The target was thioredoxin.

Target sequence: MVKHINQDEFEKEVLNEEGVVVVDFFATWCGPCKMLAPVLDEVQDEMKNVKIVKIDIDENSDKAYEYGVKNIPTIKIFKNGEEITTNVGFVPKNLLKEMIEKTL

Starting nanobody, numbered sequentially along the chain: EVQLVESGGGLVQPGGSLTLSCAASGFTFSIYRMAWYRQAPGKKRELVAGILSDGSTNYMDSVKGRFTISRDNAKNSVYLQMNSLRAEDTAVYYCAAAVLLGTLYNQYWGQGTLVTVSS

This is the structural model for those sequences.
């Protein structure tokens, strides 16, 4: 299951995590974000070698500003604490898996 | 220009009630998600309650059953009815407005109104 994190957990769950972490910046009332949620769940179920987390920008606005998130949904992929890929907007499952695989 | 003006804050005893109001101008109020946030000294700003353009609402767990958000699109106003107030509800309360334009998250903030709950 894809974990929801808050901005206090971001350092531990994303920056200090070894390996690949996929972060979805979203809001609960955002239509495309709602469409992306099941895609993230499916990708997490199919790819056990990555960690996928979500952060609500309405509840965590400081972290959204810190990473320049002005559009939602935004997916940022981190590897060993370094941000390496950003995607704005909905992304289908196969494309998301390809994006993640390129980071491995 | 976008303006959000909060009012209704003040000093109240524990168990008391207050109604906060936010008057909005400079945008098409009816399509925006409206919300109340609060920030206590030394704490992060937190989402208290939100109300979507279709009227659906959400609340943080600690205020459920005590606070009620509502909106009046004819008056371009959003309200927060706060009942059964506790000391931990003491904070500056901010009105916020947001809309999604395509993928763009566009948000505005008011200046805040102070609520103090103290015996």
């Amino acid at each position: 299951m894809v974990k929801h994190i808050n901005q206090d957990e971001f350092e531990k769950e994303v920056l200090n995590e070894e390996g690949v972490v996929v972060v979805d910046f979203f809001a609960t009332w955002c239509g495309p974000c709602k469409m992306l949620a099941p895609v993230l769940d499916e990708v997490q179920d199919e790819m056990k070698n990555v960690k996928i987390v979500k952060i609500d920008i309405d509840e965590n606005s400081d972290k959204a500003y810190e990473y320049g998130v002005k559009n939602i949904p935004t997916i940022k992929i981190f590897k060993n604490g370094e941000e390496i890929t950003t995607n704005v907007g909905f992304v289908p499952k196969n494309l998301l898996k390809e994006m993640i695989e390129k980071t491995l | 220009e976008v303006q959000l003006v909060e009012s209704g804050g003040g000093l109240v005893q524990p168990g008391g009630s207050l109604t906060l109001s936010c008057a909005a101008s400079g945008f098409t109020f009816s399509i925006y998600r409206m919300a109340w946030y609060r920030q206590a000294p030394g704490k992060k700003r937190e989402l208290v309650a939100g109300i979507l353009s279709d009227g659906s609402t959400n609340y943080m767990d600690s205020v459920k059953g005590r606070f009620t958000i509502s909106r009046d699109n004819a008056k371009n106003s959003v309200y927060l009815q706060m009942n059964s107030l506790r000391a931990e509800d003491t904070a500056v309360y901010y009105c916020a407005a947001a809309v999604l334009l395509g993928t763009l998250y566009n948000q505005y903030w008011g200046q805040g109104t102070l609520v103090t709950v103290s015996s």

All structures and binding outcomes described here were computed, not measured.

For the R33Y/L100P/Q107M variant, predicted affinity fell far below that of the starting nanobody, the initial reference. In the reference, binder R33 lay against target W29 and formed a salt bridge with target D58, while binder L100 covered target W29, C30 and I72. The variant could not be placed reliably, perhaps because tyrosine lacks the charge and proline constrains CDR3.

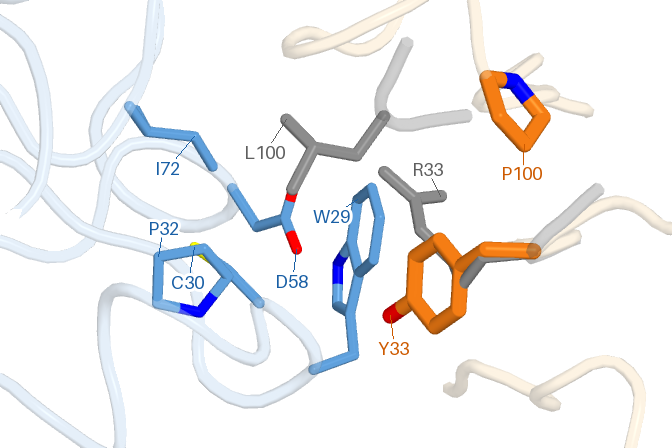
R33Y/L100P overlaid on the reference pose near target W29, D58 and I72, with old side chains gray, new ones orange and target residues blue. The close-ups each come from a single predicted structure, whose polar contacts are dashed; only those that persist from model to model count as bonds in the text.

R33D/L52D/L100F/T103V was a large regression in predicted binding, with no dependable pose. Binder L52 had rested on target W29, and binder T103 had hydrogen-bonded to target N71. The aspartates probably suited neither the indole of W29 nor the like charge of target D58.

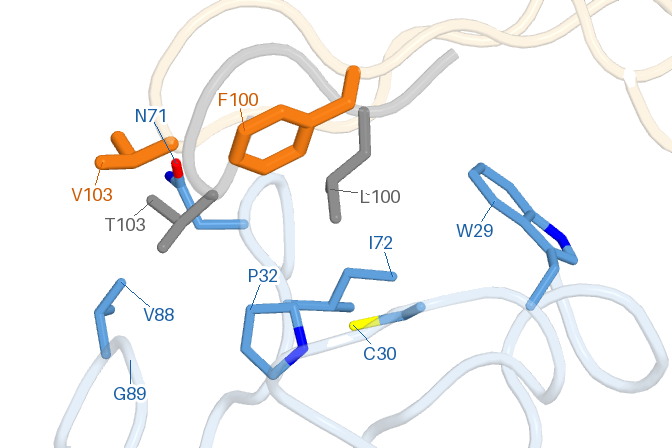
T103V/L100F overlaid near target W29, N71 and I72.

With R33A/V99F/L104N, modelled association was strongly disfavored, and the binding geometry was uncertain. Binder V99 had only grazed target W29, and binder L104 had leaned on target K70. Alanine could not supply the R33 salt bridge, although its effect was not isolated.

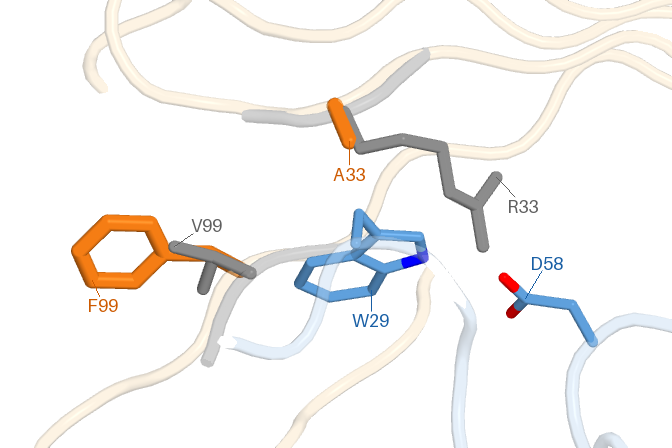
R33A/V99F overlaid near target W29 and D58.

For R33M/V99E/Y105H/Q107N, predicted affinity dropped sharply, and no clear pose emerged. Besides removing the arginine, this design put a smaller, more polar ring in place of binder Y105, which had contacted target W29, I57 and I72.

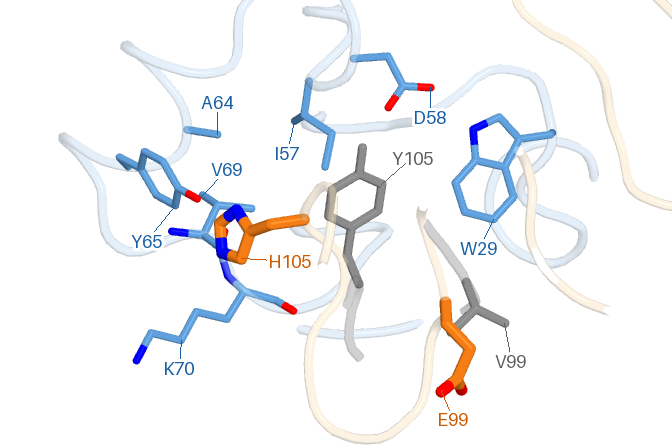
Y105H/V99E overlaid near target W29, I57 and D58.

L100P/L104W/Y105L brought a major setback in computed binding. The binder could not be positioned with confidence even with R33 intact, suggesting that the CDR3 contacts around target W29 and I72, or the loop shape behind them, also mattered.

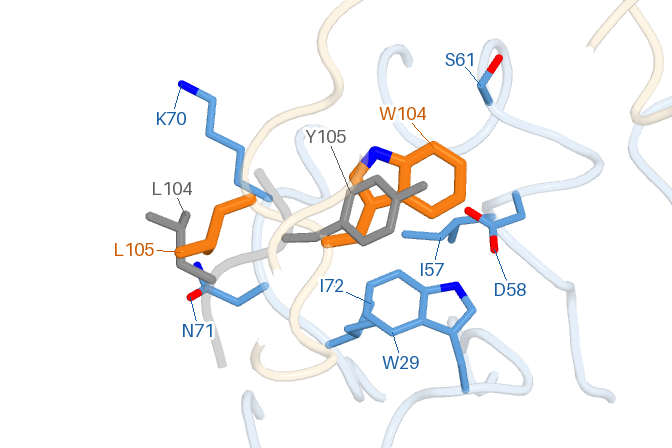
Y105L/L104W overlaid near target W29, K70 and I72.

For the binder carrying Y105F, predicted association was disfavored relative to the reference. Phenylalanine kept the packing against target W29, I57 and I72 and the backbone hydrogen bond to target K70, but lost the hydrogen bond to target D58. In this pose, the tyrosine hydroxyl therefore appeared useful.

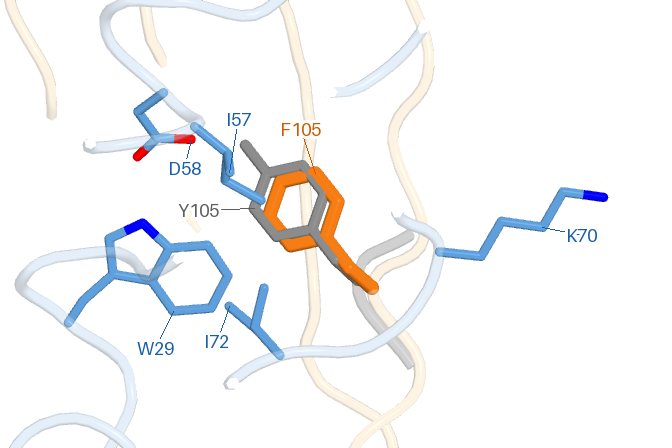
Y105F beside target W29, I57, D58, K70 and I72.

For R33S/L104G/Y105R, expected affinity fell steeply, leaving no trustworthy pose. Possible causes included losing the R33 salt bridge, loosening CDR3 with glycine, and placing a charge where tyrosine had met the nonpolar target residues I57 and I72.

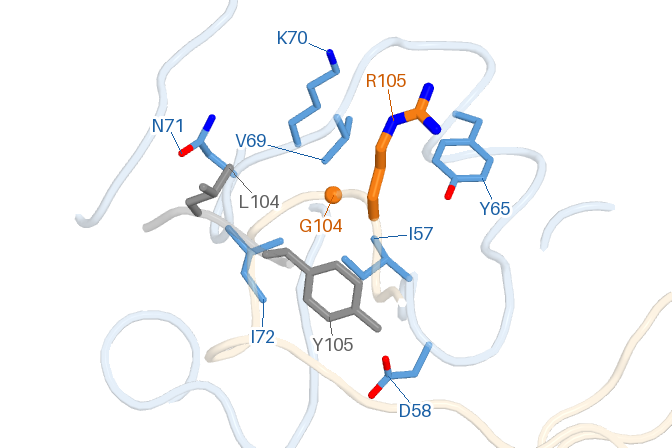
Y105R/L104G overlaid near target I57, K70 and I72.

N58T/L104K/N106R/Q107L improved predicted binding and became the reference. The pose shifted, and CDR3 changed partners. Binder Q107 had scarcely reached target D58, whereas L107 packed against target I57 and K70 and took over the backbone pairing with K70. Binder Y105 now paired with the backbone of target I72 and contacted W29, C30 and P32, while binder T103 moved from that I72 pairing to one with target F90. Binder K104 lay along target N71 and V88, R106 only brushed the target, and binder position 58 still made no steady contact.

Elsewhere, binder Y37 exchanged its hydrogen bond to the backbone of target D58 for one to the side chain and gained contact with target S61. Binder K44 reached target D62, and binder L100 left target W29 and C30. A nonpolar residue at 107 may have encouraged the new alignment, but no mutation was tested alone.

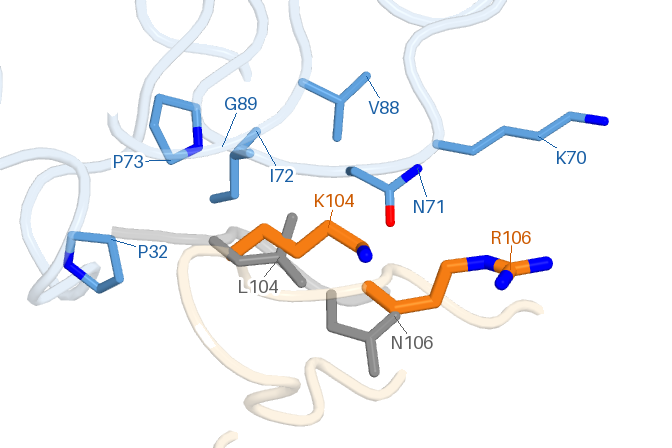
L104K/N106R near target K70, N71 and V88, with the old binder overlaid on the new pose.

With R33H/Y105L/L107I, modelled association was heavily disfavored against the new reference, and no reliable pose was found. Histidine, shorter and mostly neutral, was unlikely to keep the salt bridge to target D58, and leucine offered less surface than Y105 to target W29 and P32.

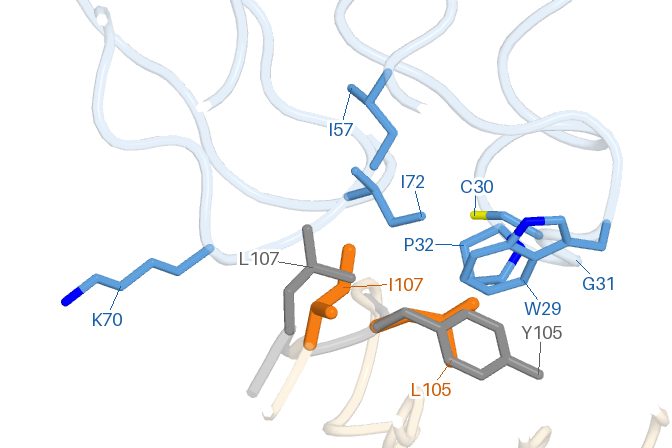
Y105L/L107I near target W29, P32, K70 and I72.

For R33S/T103P/R106Q, predicted affinity declined greatly, and the complex was poorly defined. Serine removed the charge facing target D58. Proline, which has no backbone amide hydrogen, may also have disrupted the pairing with target F90.

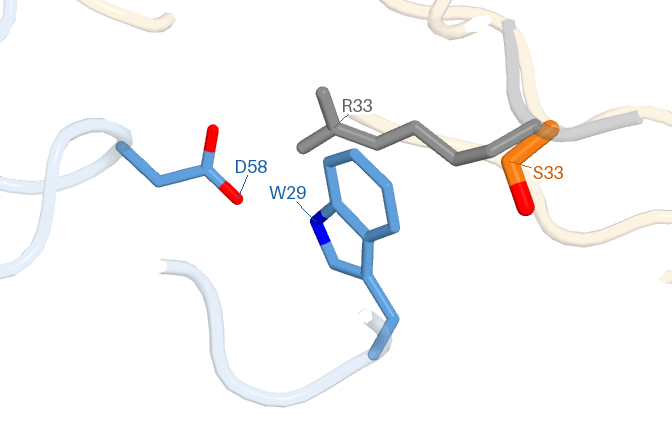
R33S overlaid near target W29 and D58.

L52F/A98Y/T103I/Y105W was a severe regression in computed binding, with no credible placement. Binder L52, A98 and Y105 had all touched target W29, so enlarging them together may have crowded it.

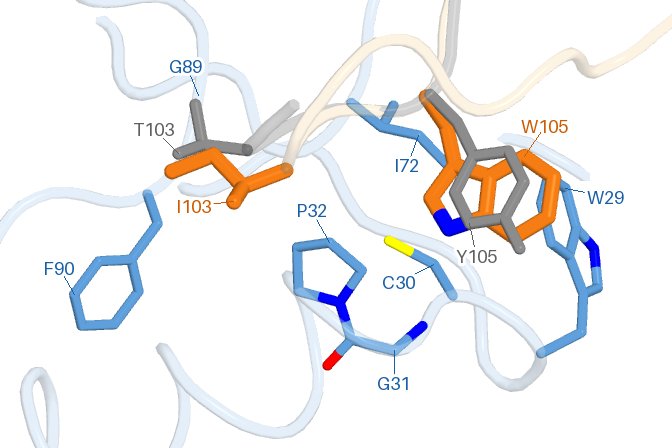
Y105W/T103I near target W29, P32, G89 and F90.

For the binder carrying L52W, predicted association was strongly disfavored. This CDR2 mutation alone was enough to leave the pose unresolved. Leucine had fitted against target W29, where there was probably too little room for a second indole.

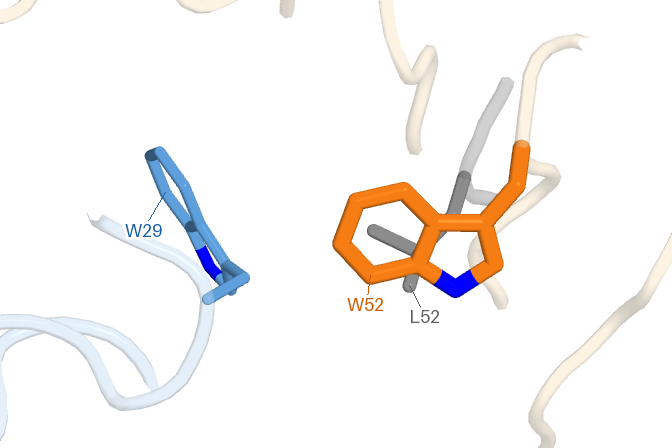
L52W beside target W29.

For K104L/Y105S/R106Q/L107V, expected affinity fell far below the reference, and contacts could not be assigned. Serine removed the ring that had met target W29, C30, P32 and I72, and valine shortened the side chain facing target I57. Both plausibly weakened packing.

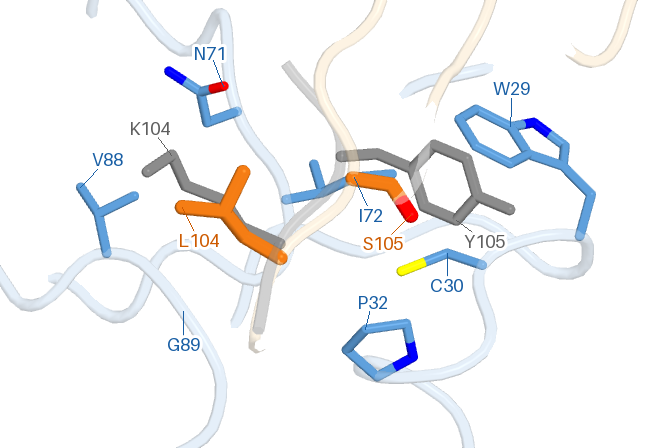
Y105S/K104L near target W29, N71, I72 and V88.

T103N was an improvement in predicted binding and was carried forward in the reference. Asparagine kept the contact with target G89 and the backbone pairing with target F90, and traded packing on F90 for an additional hydrogen bond to its backbone. The longer amide side chain apparently reached a polar group that threonine had left unused.

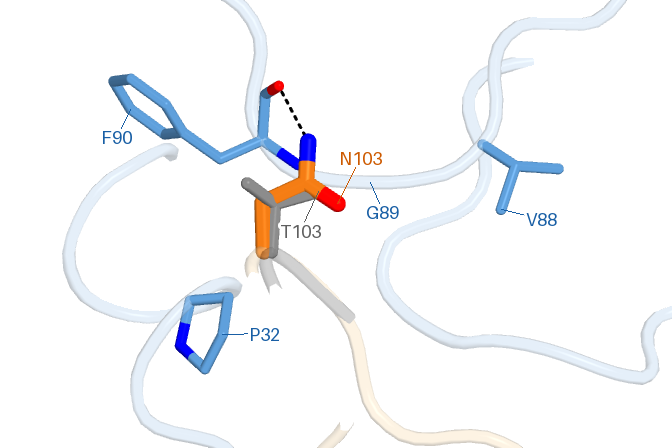
T103N near target V88, G89 and F90.

With K104S/Y105F/R106K, modelled association was less favorable than for the reference. Binder S104 hydrogen-bonded to target N71 but gave up the lysine's packing against N71 and V88. F105 retained the tyrosine's contacts, and K106 settled against N71. The lost packing at 104 was thus a plausible, unproven cause.

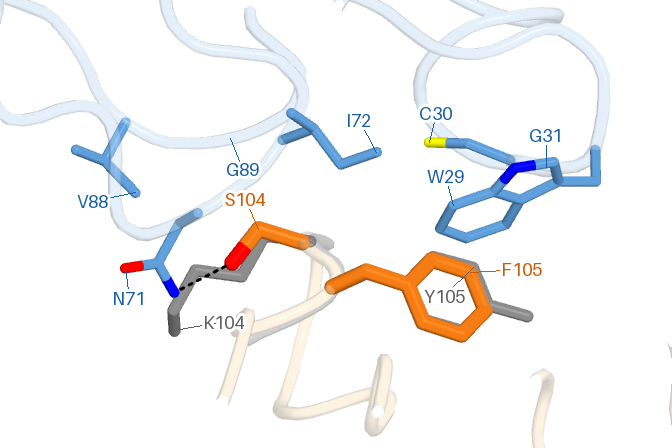
Y105F/K104S near target W29, N71, I72 and V88.

For R33I/Y105D/L107Q, predicted affinity dropped markedly, with no convincing pose. The design removed the charged partner of target D58 and put polar groups where Y105 and L107 had packed, probably a poor match for the surface around target W29 and I72.

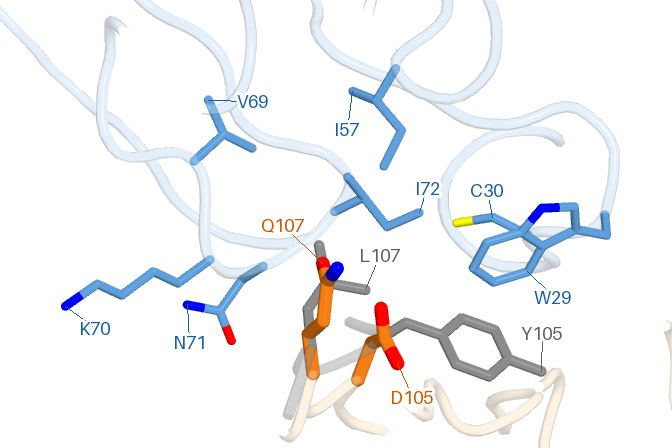
Y105D/L107Q overlaid near target W29, K70 and I72.

R33Y/L52V/R106N produced a large loss in computed binding and could not be placed reliably. Binder R106 had been peripheral, so the likelier causes were the missing salt bridge to target D58 and altered packing of positions 33 and 52 against target W29.

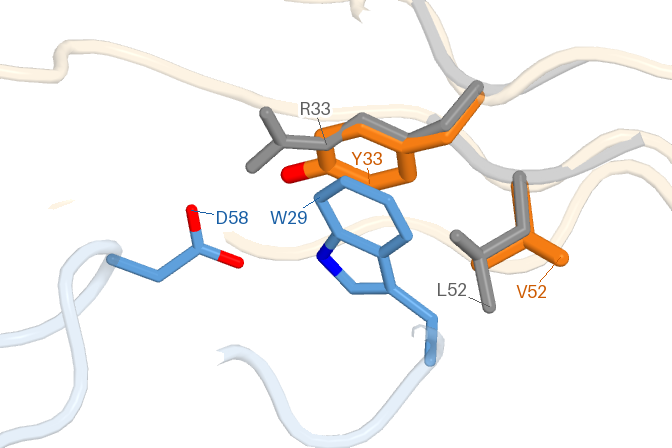
R33Y/L52V overlaid near target W29 and D58.

For the binder carrying S30P/Y105F/R106K, predicted association was favored over the reference, and all three mutations were kept. F105 preserved the contacts of Y105, whose hydroxyl no longer bonded to target D58 in the shifted pose. K106 packed against target N71, which arginine had only skimmed. Binder position 30 made no steady contact before or after, so contacts did not explain any effect of the proline. Because Y105F/R106K had fared worse alongside K104S, the difference lay in retaining K104, adding P30, or both.

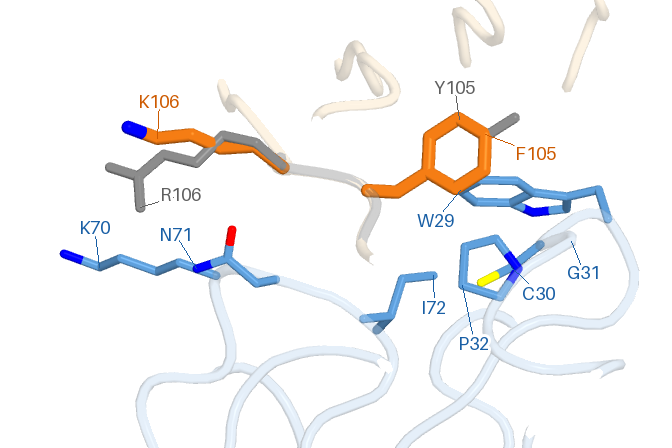
Y105F/R106K near target W29, P32, N71 and I72.

This design was the best overall. It carried S30P/N58T/T103N/L104K/Y105F/N106K/Q107L, had a confidently modelled interface, and was predicted to bind far better than the starting nanobody.

Final sequence: EVQLVESGGGLVQPGGSLTLSCAASGFTFPIYRMAWYRQAPGKKRELVAGILSDGSTTYMDSVKGRFTISRDNAKNSVYLQMNSLRAEDTAVYYCAAAVLLGNKFKLYWGQGTLVTVSS

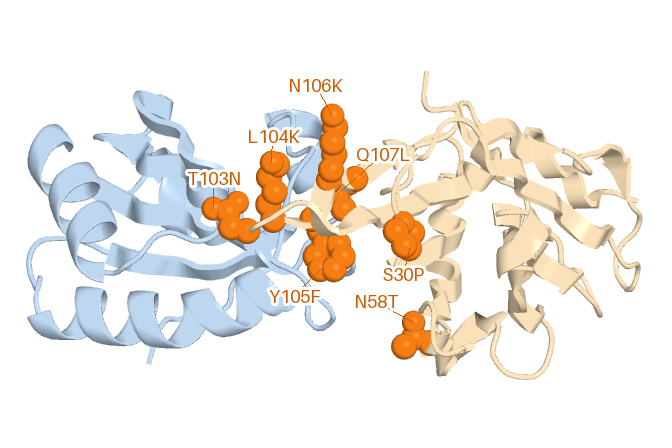
The whole final complex, with the target pale blue, the binder pale orange and side chains that differ from the start shown as orange spheres.

Overall, the predictions favored a binder that surrounded target W29 and paired its CDR3 backbone with target K70, I72 and F90. Binder Y32, R33, L52, A98 and F105 enclosed W29, with R33 also forming the salt bridge to target D58. Along CDR3, the preferred combination was a hydrogen-bonding amide at 103, lysines at 104 and 106 lying against target N71, a phenyl ring at 105 and leucine at 107. Of these, only the gain from N103 was isolated. The framework contributed through the hydrogen bond from Y37 to target D58 and a salt bridge from K44 to target D8.

The predictions argued against tryptophan at binder position 52, and against removing the hydroxyl at 105 when the pose let it reach target D58. Every design that replaced R33, or put anything other than tyrosine or phenylalanine at 105, was also predicted to bind far worse, although those mutations always came with others.